Client: The site features a phenylalanine near the end of a helix in the target, a DUF5615 domain-containing protein from an Acidimicrobiales bacterium.

The target sequence is MRWLLDEMLPRAAVDALNDRGHEAVSAVGIDMRGASDDTVYATAVEQSRIVVTEDEDDFERVLMQAFAAGGPVVPIVVVRKARFGRGGSMPYRLAEALDRWSVENPEPFVGAHYLRGAE

The starting 67-residue minibinder is WSLEEIKKIVKEFAPFLTDKQYKYVLRLLKKAEDDPENFDYFMEKIMDFLELVVEAKLKKILKKKQQ

Computed backbone of the complex, before any changes:
């Protein structure tokens, strides 16, 4: 799947997703550090990328506003980093969970999706 | 709101919705029917979304007048 990981998520998770055959980028890695959630989401839509974030309320608001206006949208996957353990293994557990989620959701519904933790 | 009232409202809104928006609303309606414990939650989601659609259309009209 094509992914855009929010700036608060580790770059190592992007690398782990790509090692699993996905097409993932980080908001930091595409020079969007500090950009508004509106701008990040618009870029994700332009690039056909599923957004991964811890910030459910702001990204869901942006998604639903765009959808209500009749515009194109992408799903968001809401995560909580703490549910994937601490230290250096966390990015790899997150990537594994996203990979599993993509197998379970080949055509995800419009809206927010909640990623279960490995813990 | 009752299920019957929401179904009527959705039917009246259908001409103003894109195919994707209509399918989204129908999915929420089915979830409300299939999950009575969360009925009010799904009804609220439907009504909130329809309000956003109206708001978006109104903003588009007002923007054209300002040009």
């Amino acid at each position: 799947m094509r992914w855009l990981l929010d700036e608060m998520l580790p770059r190592a998770a992007v690398d782990a997703l790509n090692d699993r055959g996905h097409e993932a980028v980080s908001a930091v890695g595409i020079d969007m550090r500090g950009a508004s959630d509106d701008t990040v989401y618009a870029t994700a839509v332009e690039q056909s990328r599923i957004v991964v974030t811890e910030d459910e309320d702001d990204f869901e608001r942006v998604l639903m506003q765009a959808f209500a206006a009749g515009g194109p949208v992408v799903p968001i996957v809401v995560v909580r980093k703490a549910r994937f353990g601490r230290g250096g293994s966390m990015p790899y557990r997150l990537a594994e969970a996203l990979d599993r989620w993509s197998v379970e959701n080949p055509e995800p519904f419009v809206g927010a999706h909640y990623l279960r933790g490995a813990e | 709101w009752s299920l019957e009232e929401i179904k009527k409202i959705v039917k009246e809104f259908a001409p103003f919705l894109t195919d994707k928006q209509y399918k989204y609303v129908l999915r929420l309606l089915k979830k409300a029917e299939d999950d009575p414990e969360n009925f009010d939650y799904f009804m609220e989601k439907i009504m909130d979304f329809l309000e956003l659609v109206v708001e978006a259309k109104l903003k588009k009209i007002l923007k054209k007048k300002q040009q």

How do they meet?

Consultant: Every structure and binding effect here is computed, not measured. The binder's second helix lays Lys20, Gln21 and Tyr24 against that target residue, Phe67. Its third helix runs along target Met64, Ala68 and Ala69, with Lys45 pairing with target Glu60. Each candidate is compared with its parent, the best design so far.

Client: Do F42Y, D48I and L52F make this a better binder?

Consultant: Yes, by prediction, so this becomes the parent. In the third helix, Ile48 covers target Met64, where aspartate made no steady contact. Phe52 extends leucine's contact with Met64 to target Arg61 and Gln65, while Tyr42 grazes target Tyr114. Binder Tyr24 also gains a hydrogen bond to target Glu60. Burying more nonpolar surface plausibly helps, though no single mutation can take the credit.

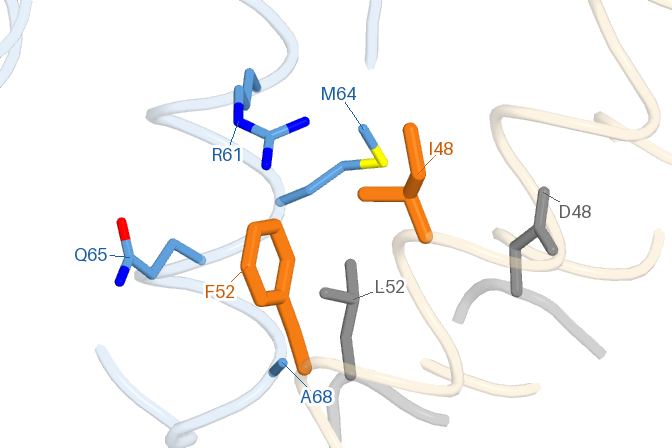
L52F and D48I near target Arg61, Met64, Gln65 and Ala68, with old side chains gray, new ones orange and target residues blue. Only one of the repeated predictions is pictured each time, with dashes for its possible hydrogen bonds; a bond that most other predictions lack is treated as absent in the text.

Client: How does a candidate with Y24A, I48Q and F52Y bind compared with the parent?

Consultant: Far more weakly, it is predicted, with no reliable docking. All three parent residues touch target Met64. Removing one ring and making the other two side chains more polar probably spoils that patch.

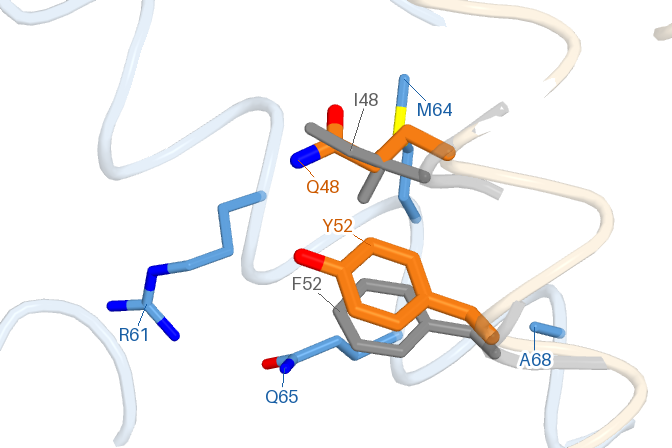
F52Y and I48Q near target Arg61, Met64 and Gln65.

Client: What is your verdict on R27E, I48M and F52I?

Consultant: Strongly unfavourable in the model, which finds no convincing pose. The parent's Arg27, in the second helix, lies against target Phe109 and hydrogen-bonds to the Val110 backbone. Glutamate cannot donate that bond, and the other mutations reshape the cover over target Met64.

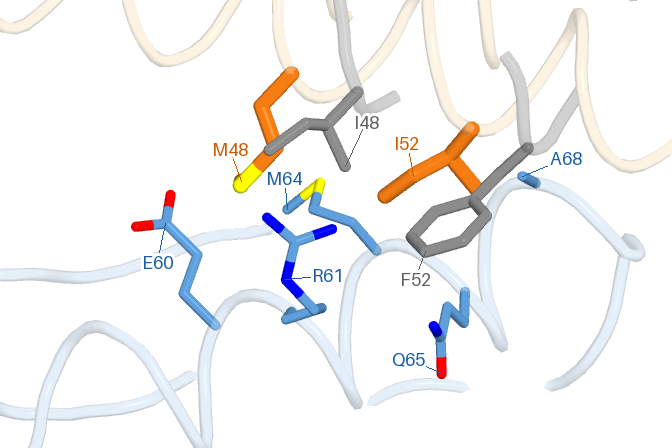
F52I and I48M near target Arg61, Met64 and Gln65.

Client: Would K20E and Y41K likely compromise the hold?

Consultant: Unlikely; it is expected to tighten, and both carry forward. Glu20 rests on target Phe67 as lysine did. In the third helix, Tyr41 hydrogen-bonded to target Glu56 and Asp57; Lys41 instead forms a salt bridge with Glu56. A positive charge suits that acidic patch, which may explain the gain.

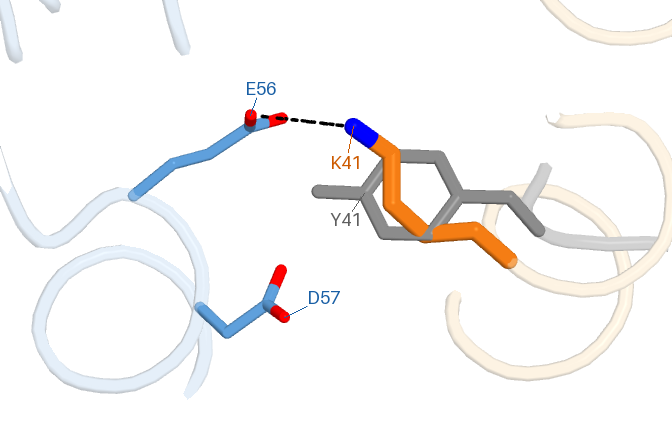
Y41K beside target Glu56 and Asp57.

Client: After Y24H, L28G and K45H, is binding more or less avid?

Consultant: Much less avid, the prediction says, and the placement is uncertain. Histidine probably replaces neither Tyr24's broad packing nor Lys45's salt bridges to target Asp57 and Glu60. Leu28 only brushes Glu60, but glycine could destabilize the second helix.

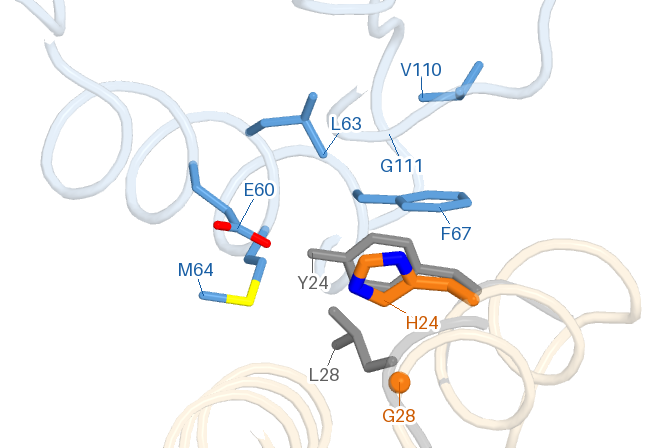
Y24H and L28G near target Glu60, Met64, Phe67 and Val110.

Client: Could R27S, K45R and F49L give a tighter hold?

Consultant: No, a far looser one is predicted, without a dependable pose. Serine is probably too short for Arg27's contacts, and leucine removes the third-helix ring lying on target Met64, Phe67 and Ala68. Arg45 keeps the charge, but its own effect is hidden.

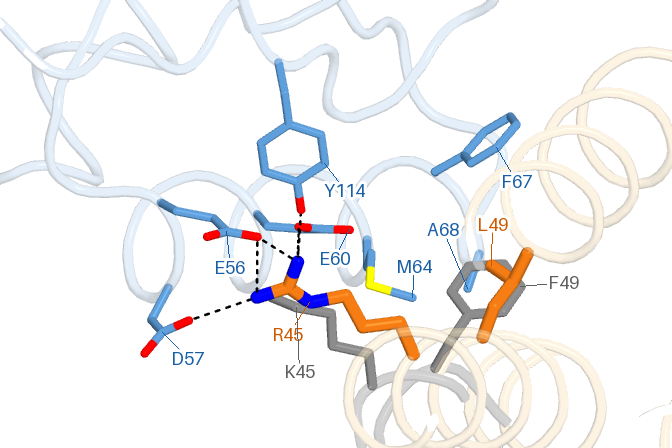
K45R and F49L near target Asp57, Glu60, Met64 and Phe67.

Client: Do K30R, F39A and V54A improve the binder?

Consultant: No, it is predicted to be about the same, so the parent stays. None of these positions steadily touches the target, before or after. Binder Lys31 loses its packing on target Tyr114, and Lys45 its bridge to target Asp57, at no evident cost.

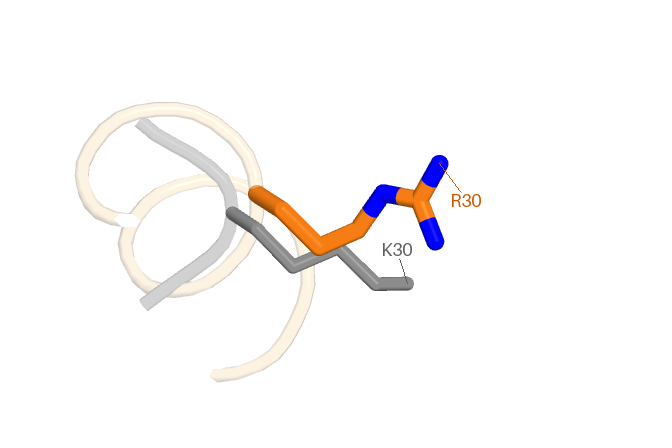
K30R, with no target residue close enough to draw.

Client: How do E20L, Y42W and V53L compare with the parent?

Consultant: Modelled binding is much the same, and they are not kept. Leu20 adds target Phe109 to its Phe67 contact, and Trp42 settles against target Tyr114. However, Leu53 only skims target Ala68, where valine packed, and binder Gln21 loses its bond to that residue's backbone. Gains and losses may cancel.

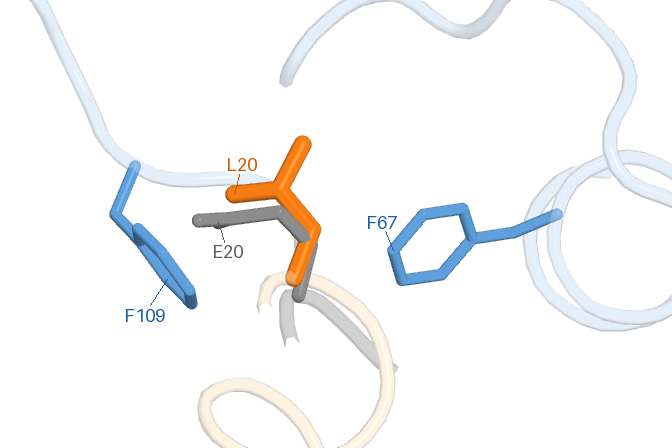
E20L beside target Phe67 and Phe109.

Client: And the verdict on K23E, Y24F and M47L?

Consultant: Unfavourable; predicted binding goes down. Phe24 keeps tyrosine's packing on target Met64, Phe67, Val110 and Gly111 but lacks the hydroxyl that bonds to Glu60. Binder positions 23 and 47 make no steady contact either way, though Lys31 and Lys45 also lose interactions.

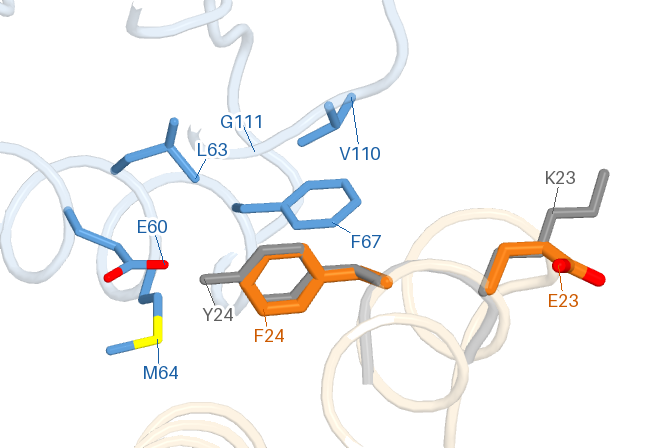
Y24F and K23E, with target Glu60, Met64, Phe67 and Val110.

Client: Would I6V, Q21H and Y24F compromise the hold?

Consultant: Yes, the model suggests so. Position 6, in the first helix, stays off the interface. His21 keeps glutamine's hydrogen bond to the backbone of target Phe67 but not Ala68. Phe24 again lacks the Glu60 bond. Two setbacks sharing Y24F suggest the hydroxyl matters, without isolating it.

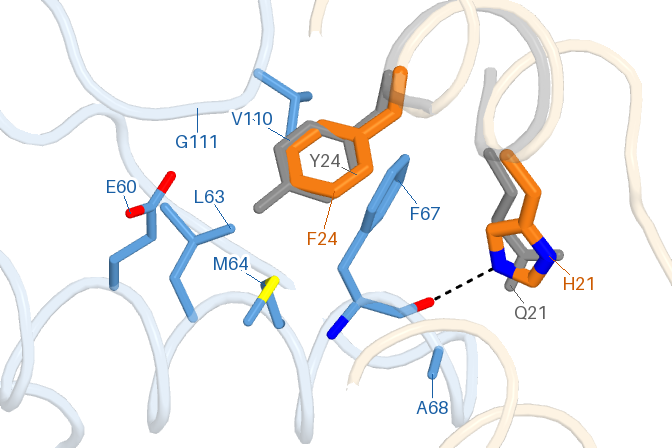
Y24F and Q21H near target Glu60, Phe67 and Ala68.

Client: Is binding more or less avid with Y24I, K41E and F52Y?

Consultant: Far less, by prediction, with no trustworthy arrangement. Isoleucine drops both the ring and hydroxyl of Tyr24, Glu41 would face target Glu56 with a like charge, and Tyr52 adds polarity near target Met64. Any could contribute.

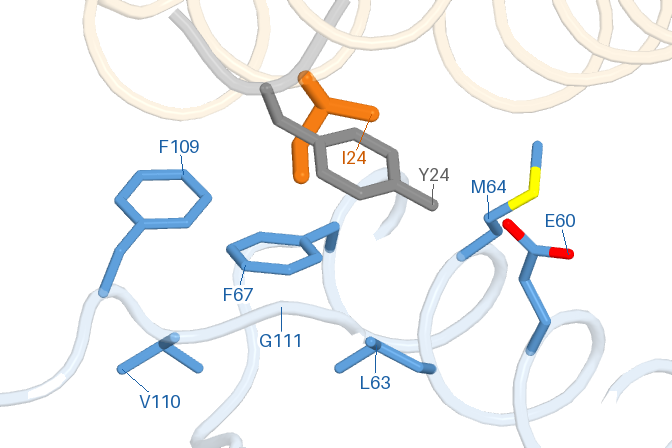
Y24I near target Glu60, Met64, Phe67 and Val110.

Client: Could Q21H, K45H and I48W tighten the hold?

Consultant: No, it is computed to be far looser, although the binder still docks. His45 trades lysine's salt bridges for a hydrogen bond to target Asp57 and contact with Met64. His21 again misses the target Ala68 backbone bond. Trp48 reaches target Arg61 as well as Met64, but that apparently does not compensate.

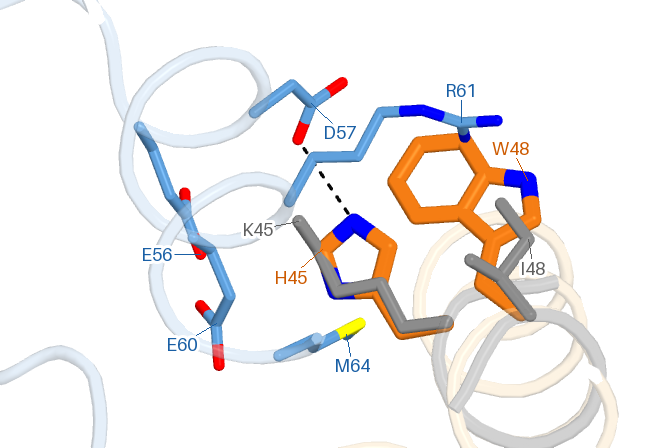
K45H and I48W near target Asp57, Glu60, Arg61 and Met64.

Client: Do K41N and A56G make a better binder?

Consultant: No, a worse one in the predictions. Neutral Asn41 gives up the salt bridge to target Glu56. Binder Gly56, in the third helix, lacks the methyl group that met target Ala69 and may also loosen the helix.

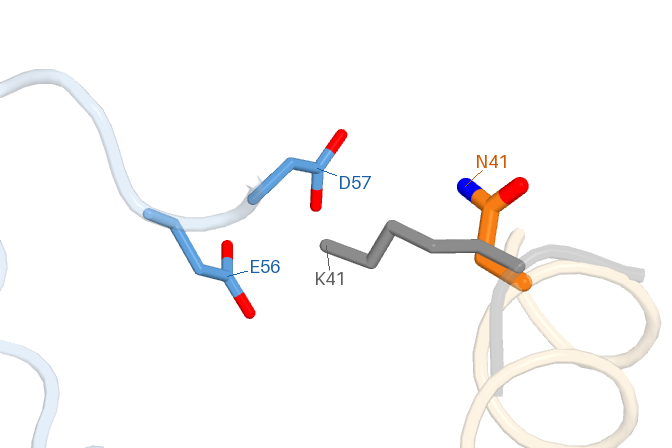
K41N near target Glu56 and Asp57.

Client: How does the candidate with Q21E, R27M and K45N bind?

Consultant: It is expected to bind far more weakly, and no pose is credible. Glu21 and Met27 cannot donate the parent's side-chain hydrogen bonds to the target backbone, while Asn45 offers no charge to target Asp57 and Glu60.

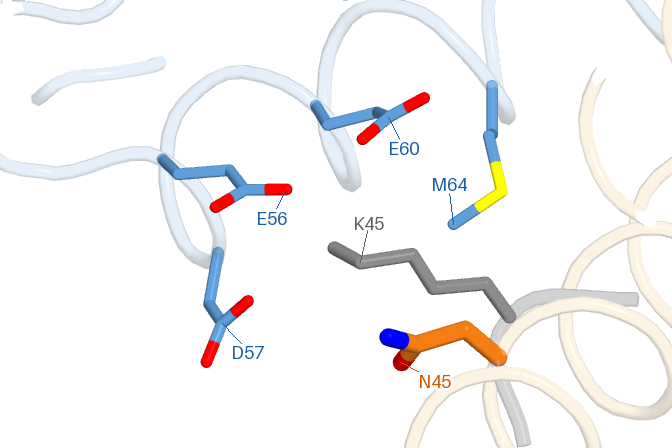
K45N, laid onto the parent's pose, near target Glu56, Asp57 and Glu60.

Client: What verdict do Y42M, K45A and F49H get?

Consultant: Very unfavourable; predicted binding falls and the docking is unresolved. Tyr42 has only slight contact with target Tyr114. Likelier causes are the lost Lys45 salt bridges and a polar histidine replacing Phe49 against target Met64 and Phe67.

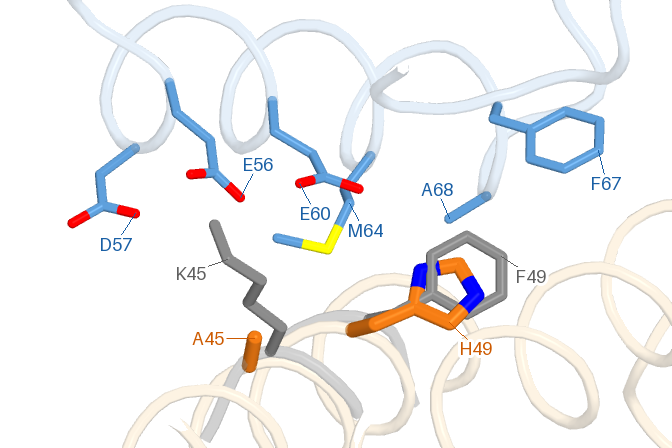
K45A and F49H, laid onto the parent's pose, near target Asp57, Glu60, Met64 and Phe67.

Client: Would W1M, D34N and I46V weaken the hold?

Consultant: Unlikely; the model favors a tighter hold, making this the parent. The positions lie at the binder's N-terminus and in its second and third helices. None steadily touches the target in either form, so contacts do not explain the gain.

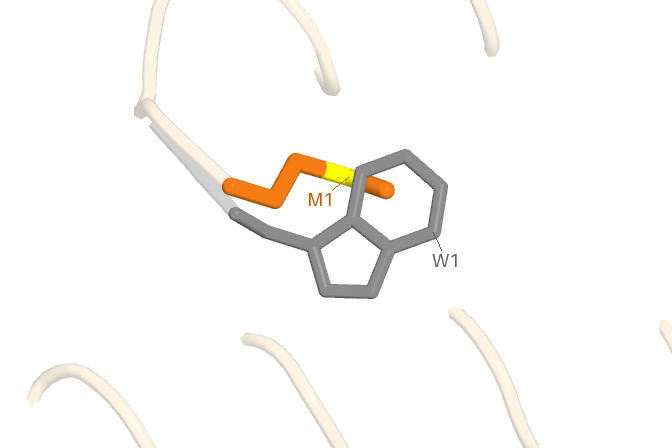
W1M, with no target residue close enough to draw.

Client: After Q21I, K31I and A56L, is binding more or less avid?

Consultant: Much less avid, as modelled, with no settled pose. Isoleucines cannot reproduce Gln21's backbone bonds or those from second-helix Lys31 to target Tyr114 and the Ala112 backbone. Binder Leu56 might also crowd target Ala69.

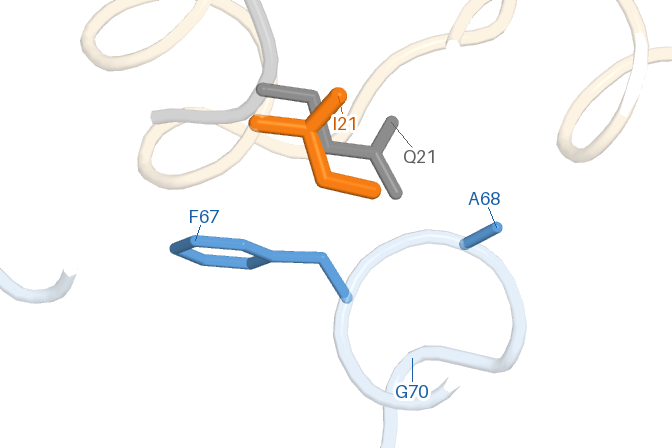
Q21I near target Phe67, Ala68 and Gly70.

Client: Which design comes out best overall?

Consultant: The one carrying W1M, K20E, D34N, Y41K, F42Y, I46V, D48I and L52F. It is predicted to bind far better than the start, with a confidently modelled interface.

Its sequence is MSLEEIKKIVKEFAPFLTDEQYKYVLRLLKKAENDPENFDKYMEKVMIFLEFVVEAKLKKILKKKQQ

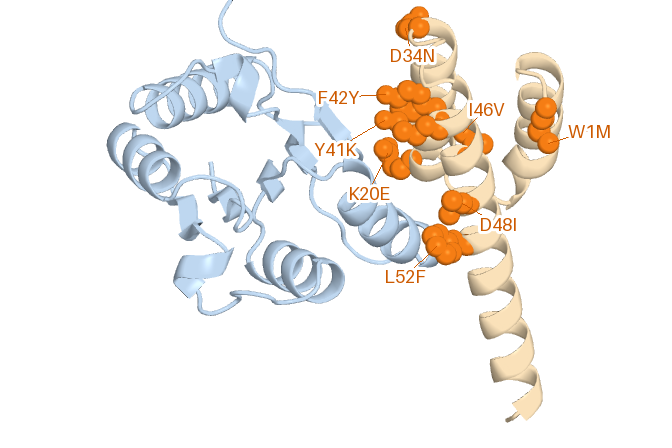
The whole final complex, with the target pale blue, the binder pale orange and side chains that differ from the start as orange spheres.

Client: So what does this target want from a binder?

Consultant: The predictions favor a nonpolar centre over target Met64, Phe67 and Ala68, supplied by binder Ile48, Phe49, Phe52 and Val53, with compact Ala56 against target Ala69. Binder position 24 suits tyrosine, whose ring packs while its hydroxyl reaches target Glu60. Lysines at binder positions 41 and 45 complement target Glu56, Asp57 and Glu60. Around the rim, binder Gln21, Arg27 and Lys31 donate hydrogen bonds to the target backbone, while position 20 accepts varied side chains.

Mutations arrive in groups, so individual preferences remain inferences. Still, the predictions argue against polar or smaller residues in the centre, neutral or acidic ones facing the acidic patch, and removing the rim's hydrogen-bond donors.